# Nanobody design against ribosomal protein bS20

The target is bS20 from Desulfurobacteriaceae, a protein of the small ribosomal subunit. The site considered here is a helical surface, rich in lysine and arginine, in the second half of the chain.

Target sequence: MPNTKSAKKRLRQNIKRRERNRYYVRRMKTEAKKVLQAVEEKNLELAKEQLRTAMKWIERAAARGAIHKNEAARRQSRISKAVAQLEKELAGENQ

Starting nanobody (VHH): QVQLQESGGGLVQAGGSLRLSCAASGRPITDFIMAWFRQTPGKEREFVAAIMGRSGYTLYADSVKGRLTISRGNAKNTVSLQMNVLKPDDTAVYYCAALDPKTTKRYDYWGQGTQVTVSS

Co-folded model of the target and the binder:
């Protein structure tokens, strides 16, 4: 059985890692939500600017190991598609 | 620390193609958001394309969508920009840049640039 000092050290490291991961996950979700809010408000300029910011935070979460790279790609694709759809709508094609 | 070196620029006729390459040394390019920027004299640097190091997702400026393609060769530690259907407006110095998402919010690593000239 491992000694209690080694087990306690591993536990402290796991707790610290979980809190760091939660921070990056929360921040990427916050930034992605701002993209979708800008799209809902039909604010294309803000949506494009915020898209670049959200892309970076999603990538940062993946780089820190808080999410898997496939999840990062999926999340990045979703917000990119939302902005692209808004751009098509504002290009004036109702009919 | 990463060092970046662009190559592949040159003179090309409108409608032609070029492939730019960015060799990275010191660290794997998969650690970074890798990007291409371009600049004409008297103007600010303009974002062209990026590839995310972990996810591999790509992002393009509207002015280049469908004509330029960013890709990477992880074994060779290179990032490429395939440039098709070139227009005179694409004339610029092209820069390779890297952003370390663990430590910074901006592109801190830059190559020296490679000139692309598209003649009419």
């Amino acid at each position: 059985m491992p000694n209690t000092k080694s087990a306690k050290k591993r536990l402290r490291q796991n707790i610290k890692r979980r809190e760091r991961n939660r921070y990056y996950v929360r921040r990427m979700k916050t930034e992605a939500k701002k993209v979708l809010q800008a799209v809902e408000e039909k604010n294309l300029e803000l949506a494009k600017e915020q898209l670049r910011t959200a892309m970076k935070w999603i990538e940062r979460a993946a780089a820190r190991g808080a999410i898997h790279k496939n999840e990062a790609a999926r999340r990045q694709s979703r917000i990119s598609k939302a902005v692209a759809q808004l751009e098509k709508e504002l290009a004036g094609e109702n009919q | 620390q990463v060092q970046l070196q662009e190559s592949g620029g040159g003179l090309v006729q409108a409608g032609g193609s070029l492939r730019l390459s960015c060799a990275a040394s010191g660290r794997p390019i998969t650690d970074f958001i890798m990007a291409w920027f371009r600049q004409t004299p008297g103007k600010e640097r303009e974002f062209v394309a990026a590839i995310m190091g972990r996810s591999g997702y790509t992002l393009y400026a509207d002015s280049v969508k469908g004509r330029l393609t960013i890709s990477r060769g992880n074994a060779k530690n290179t990032v490429s920009l395939q440039m098709n259907v070139l227009k005179p407006d694409d004339t610029a110095v092209y820069y390779c840049a890297a952003l370390d998402p663990k430590t910074t919010k901006r592109y801190d690593y830059w190559g020296q640039g490679t000139q692309v000239t598209v003649s009419s």

Every structure and every verdict on binding here comes from computation, with no experiment behind it. Residues are numbered sequentially along each chain, without an antibody numbering scheme. Each variant is made from the incumbent, the best design so far, and its swaps carry forward only if it beats that design. The first incumbent is the starting nanobody, which cannot be placed reliably on the target.

Variant 1. L59S trades a hydrophobic CDR2 side chain for a small polar one, and P101Y puts an aromatic ring in CDR3. Neither old residue has a known partner on the target. Predicted effect on affinity, L59S with P101Y: detrimental. The variant's placement is also uncertain, and the two swaps cannot be judged separately.

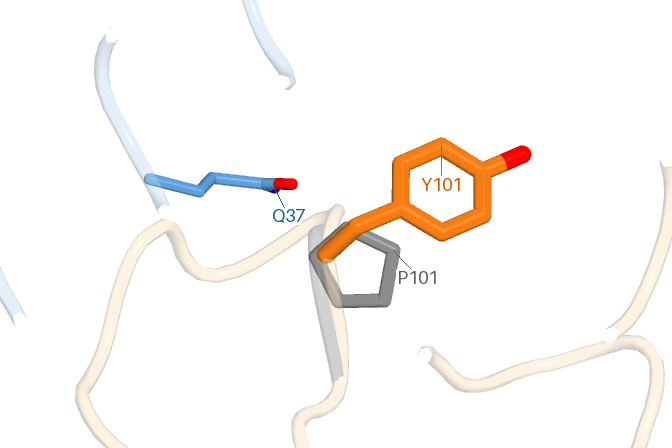
P101Y near target Gln37, with the old binder laid onto the new pose; in close-ups the old side chain is gray, the new one orange and target residues blue. Only one of the repeated predictions is pictured each time, with dashes for its possible hydrogen bonds; the discussion ignores those that don't recur across predictions.

Variant 2. L99I and K102D alter two CDR3 residues with no established contacts, moving a branch point toward the backbone and reversing a charge. This variant shows poorer predicted binding. It finds no settled position, so adding an acid opposite a basic target is not enough in this pairing.

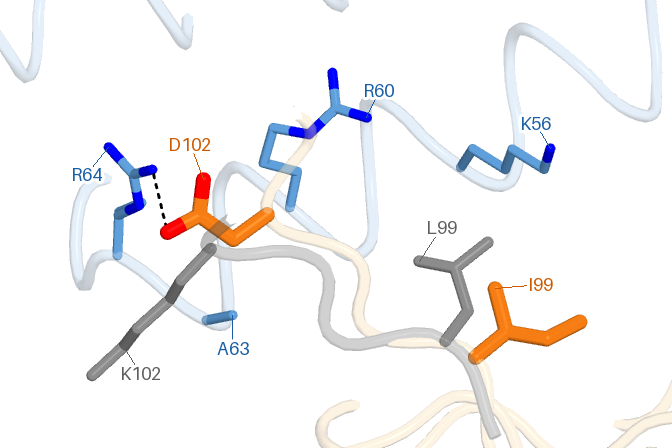
K102D and L99I with target Lys56, Arg60, Ala63 and Arg64.

Variant 3. K105L replaces a CDR3 lysine, whose partners are unknown, with a branched hydrocarbon. Introducing K105L into the binder decreases its computed affinity for the target. The swap removes a positive charge that a basic surface might repel, yet no dependable interface forms.

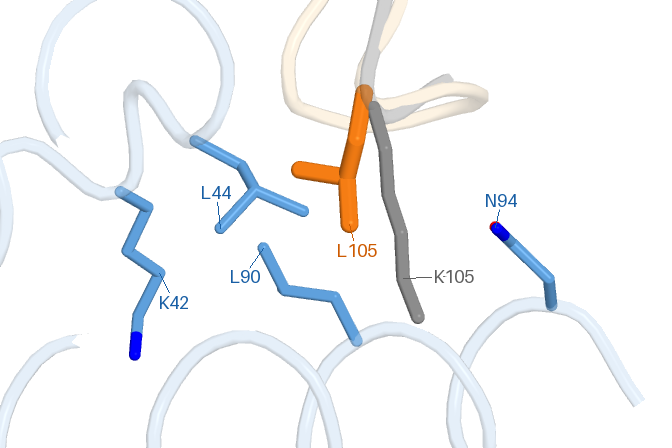
K105L with target Lys42, Leu44, Leu90 and Asn94, the old binder laid onto the new pose.

Variant 4. K105Y gives the same CDR3 position, still without assigned contacts, an aromatic ring bearing a hydroxyl. Modelled binding strength for the K105Y variant seems lower than for the incumbent. Tyrosine can both stack and hydrogen bond, but the docking is too uncertain to show it doing either.

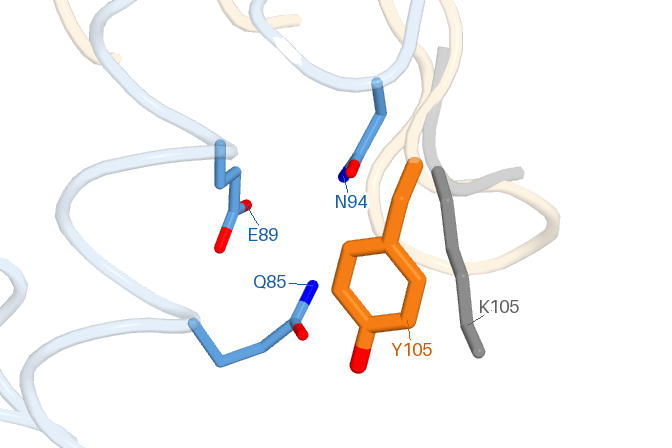
K105Y with target Gln85, Glu89 and Asn94, the old binder laid onto the new pose.

Variant 5. S55D puts a negative charge in CDR2, in place of a serine with no defined partner. The likely effect of S55D is that predicted binding gets weaker. Aspartate complements the target's overall charge, but the binder's position stays unresolved and no contact explains the loss.

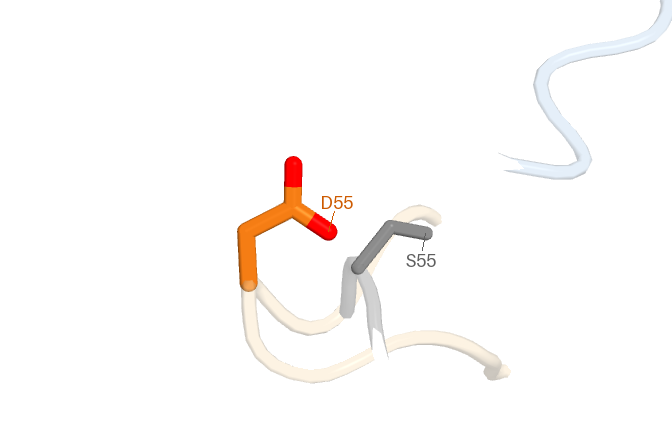
S55D, with the old binder laid onto the new pose and no target residue close enough to draw.

Variant 6. P101H exchanges the CDR3 proline, whose contacts are undetermined, for a polar ring on a freer backbone. Against the target, the P101H variant is predicted to perform worse than the incumbent. No reliable complex emerges. Proline may help hold the loop's shape, which would also fit the result with P101Y.

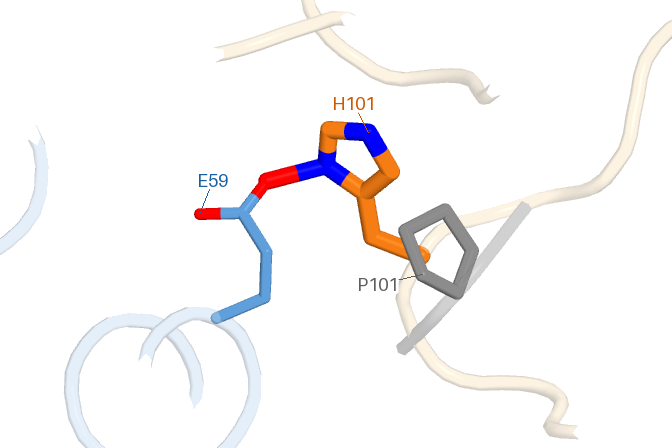
P101H with target Glu59, the old binder laid onto the new pose.

Variant 7. G53L adds a hydrophobic side chain in CDR2, at a glycine with no known contact. Expected effect on affinity, G53L: detrimental. The binder still lacks a credible placement, so there is no telling whether the leucine crowds the target or disturbs its own loop.

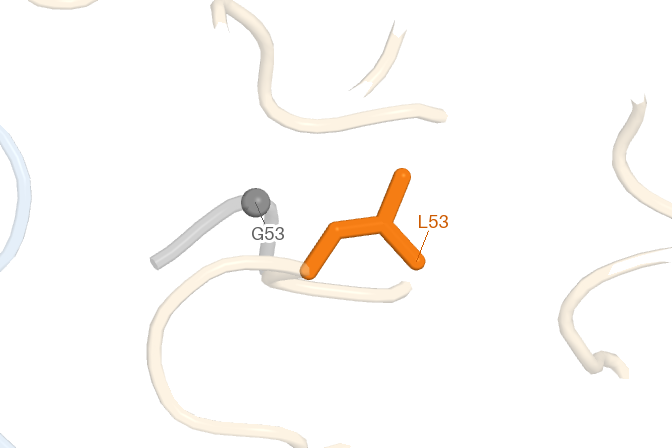
G53L, with the old binder laid onto the new pose and no target residue near enough to show.

Variant 8. P101E and Y107W introduce an acid and a larger aromatic ring into CDR3, at positions without established partners. The variant shows poorer binding in the prediction, and its orientation remains uncertain. Losing the binder's Pro101 again accompanies a decline, although the tryptophan could contribute.

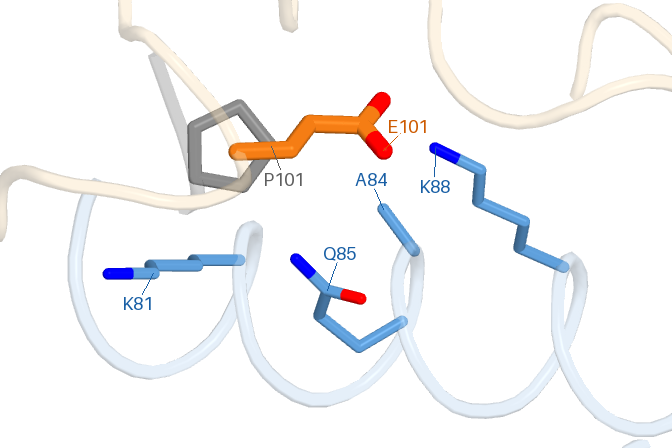
P101E with target Lys81, Ala84, Gln85 and Lys88, the old binder laid onto the new pose.

Variant 9. G53T replaces the CDR2 glycine, whose surroundings are undefined, with a small, branched, polar residue. Introducing G53T into the binder lowers its predicted affinity for the target. No trustworthy contacts appear. Since threonine and leucine both fall short, large size alone is unlikely to be the trouble.

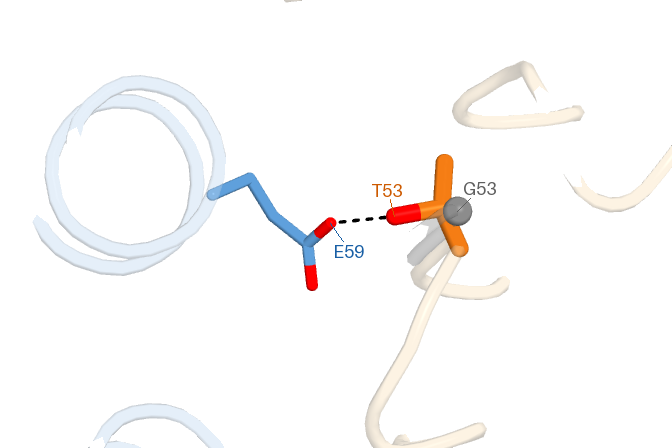
G53T with target Glu59.

Variant 10. K105W places the largest aromatic side chain at the CDR3 lysine, which has no assigned partner. Computed binding strength for the K105W variant seems lower than for the incumbent. The complex stays poorly defined. Together with leucine and tyrosine, this suggests that hydrophobic bulk here cannot anchor the starting nanobody.

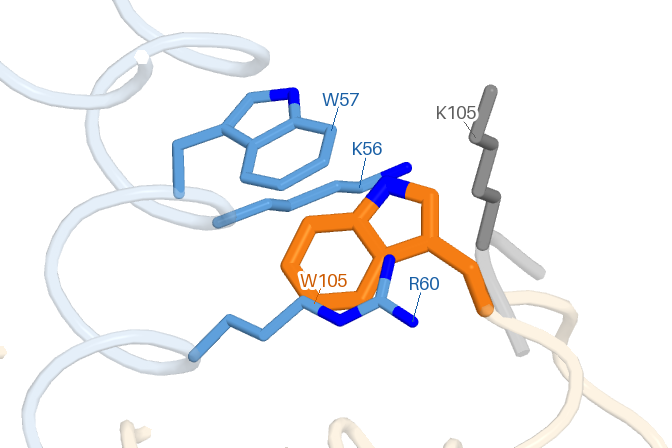
K105W with target Lys56, Trp57 and Arg60.

Variant 11. G53R puts a long, positively charged side chain on the CDR2 glycine, whose contacts remain unknown. The likely effect of G53R is that modelled binding gets weaker. Extra positive charge may suit a basic target poorly, but the placement is too doubtful to confirm this, and the neutral swaps here also lose ground.

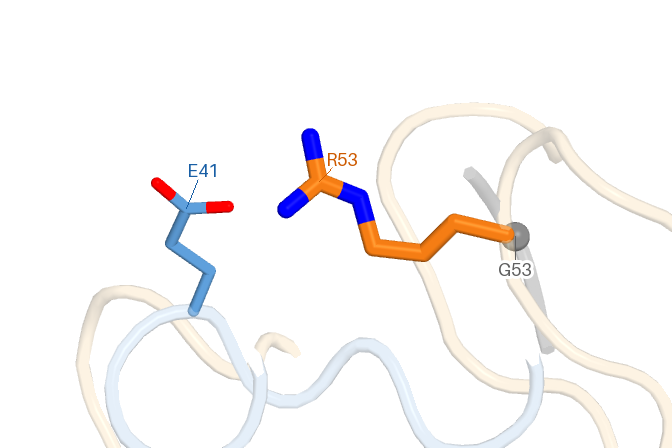
G53R with target Glu41, the old binder laid onto the new pose.

Variant 12. M52A shortens one hydrophobic CDR2 residue and L59F enlarges another, and neither has a defined partner beforehand. Against the target, this variant is expected to perform worse than the incumbent. It has no dependable interface to explain the result, and the starting nanobody remains the incumbent.

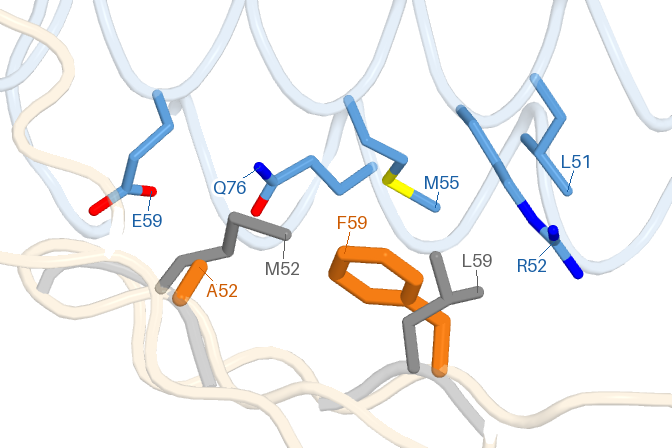
L59F and M52A with target Leu51, Arg52, Met55, Glu59 and Gln76.

Variant 13. G53P replaces the flexible CDR2 glycine, with no known contacts, by a residue whose ring restricts the backbone. Predicted effect on affinity, G53P: strongly beneficial. The nanobody now takes a well-defined position, with its Pro53 resting against target Glu59. That contact seems too modest to explain so large a gain. More plausibly, proline holds CDR2 in a shape that fits the helical surface, a restraint that leucine, threonine and arginine cannot supply. This variant becomes the incumbent.

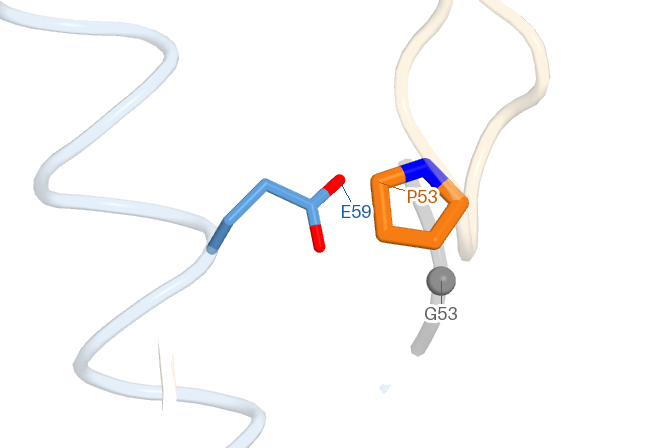
G53P with target Glu59.

Variant 14. K105N puts a shorter, neutral amide in CDR3. In the incumbent, the binder's Lys105 lies against target Lys56 and Arg60 and makes a backbone hydrogen bond with Lys56. The K105N variant shows better predicted binding. Asn105 keeps the backbone bond, adds another hydrogen bond to target Lys56, and touches target Trp57 instead of Arg60. Elsewhere, the binder's Arg54 loses contact with target Ala62. The gain probably comes from replacing a positive charge beside two basic residues with a compact hydrogen-bonding group. Leucine, tyrosine and tryptophan also remove the charge, but they are bulkier and were tried without Pro53, so the comparison is imperfect. K105N joins G53P in the incumbent.

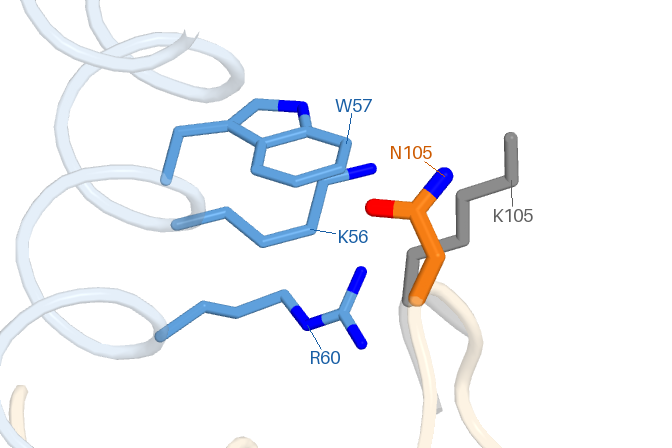
K105N with target Lys56, Trp57 and Arg60.

Variant 15. Y57E exchanges a CDR2 aromatic residue for an acid. The binder's Tyr57 sits against target Met55, Gln76 and Ser77 and hydrogen bonds to Ser77. Introducing Y57E into the binder sharply decreases its predicted affinity for the target, and the well-defined placement is lost. Those three target residues are uncharged, so glutamate likely gives up the ring's broad contact without finding a charged partner in return. The incumbent keeps its tyrosine.

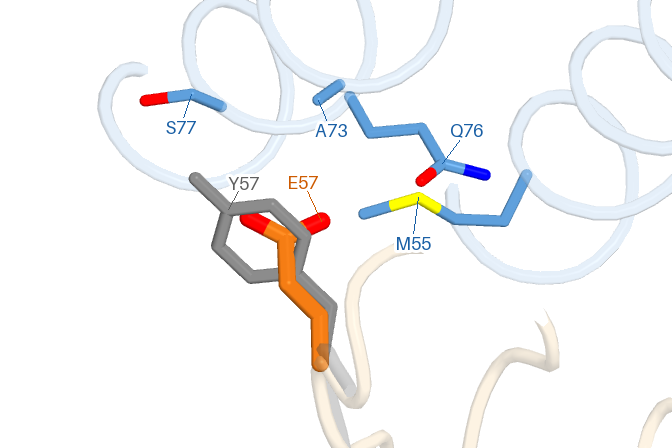
Y57E with target Met55, Ala73, Gln76 and Ser77, the variant laid onto the earlier design's pose.

Variant 16. L59F and L99I reshape two hydrophobic side chains. The binder's Leu59, in CDR2, nestles against target Leu51, Arg52 and Met55, while its Leu99, in CDR3, leans on target Lys56. Predicted binding strength for this variant seems far lower than for the incumbent, and the binder can no longer be placed reliably. Both swaps preserve hydrophobic character, so shape is the likely issue: a wider ring or an earlier branch may not fit. Either swap could be responsible, and neither is kept.

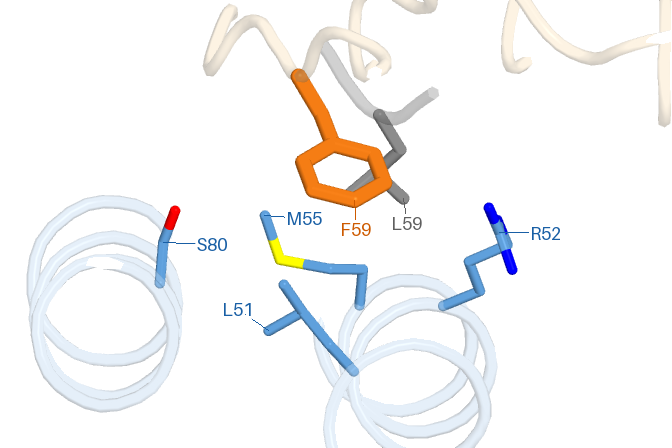
L59F with target Leu51, Arg52, Met55 and Ser80.

Variant 17. R54S shrinks a basic CDR2 residue, and N105D turns the CDR3 amide into an acid. The binder's Arg54 lies against target Lys69, while its Asn105 hydrogen bonds to target Lys56 and touches Lys56 and Trp57. The likely effect of the pair is that computed binding gets stronger. Ser54 makes two kinds of hydrogen bond with target Glu59, one involving backbone. Asp105 retains only the backbone bond to target Lys56 and lies against Lys56 and Arg60, with no salt bridge modelled. The binder's Met52 also gains contact with target Gln76. Both swaps make the binder less positive near basic residues, which plausibly helps, but their contributions cannot be separated. Both are carried forward.

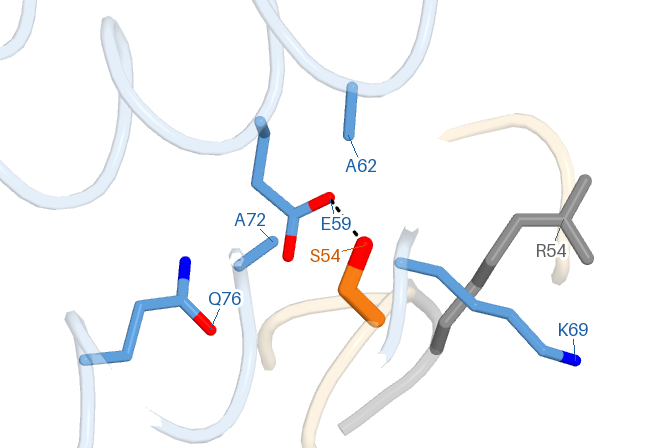
R54S with target Glu59, Ala62, Lys69, Ala72 and Gln76.

The best design overall is variant 17, which differs from the start by G53P, R54S and K105D. It has a confidently modelled interface and is predicted to bind far better than the starting nanobody.

Final sequence: QVQLQESGGGLVQAGGSLRLSCAASGRPITDFIMAWFRQTPGKEREFVAAIMPSSGYTLYADSVKGRLTISRGNAKNTVSLQMNVLKPDDTAVYYCAALDPKTTDRYDYWGQGTQVTVSS

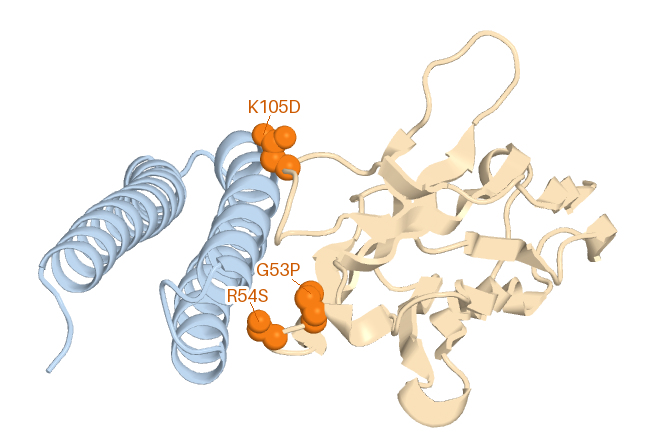
The whole final complex, with the target pale blue, the binder pale orange and side chains that differ from the start as orange spheres.

The predictions favor a CDR2 with proline at binder position 53, the swap with the clearest support. Around it, the binder's Ile33 and Met52 lie against target Glu59, and a small hydroxyl residue at 54 hydrogen bonds to the same glutamate. The binder's Ser55 bonds to target Gln76, and position 57 is best left as tyrosine, covering target Gln76 and Ser77. Leucine at binder position 59 suits the patch formed by target Leu51, Arg52 and Met55.

CDR3 faces the target's basic stretch. The predictions favor keeping the binder's Leu99 against target Lys56 and its Pro101 against target Glu59, Arg60 and Ala63, with a compact polar or acidic residue at 105. Backbone hydrogen bonds link binder positions 101, 102, 104 and 105 with target Lys56, Arg60 and Arg64, so loop shape probably matters as much as charge. The framework also takes part, though it was never varied: Phe47 touches target Arg52, and Asp62 and Lys65 form salt bridges with target Lys48 and Glu87 respectively, each also lying near a like charge.

The predictions disfavor glutamate at binder position 57, the L59F and L99I pair, and lysine at 105. With less certainty, they also disfavor bulky hydrophobic residues at 105, replacing Pro101, and leucine, threonine or arginine at 53. Reducing the binder's positive charge appears useful where it faces lysine and arginine, provided the loops keep their shape and the close-fitting hydrophobic contacts survive.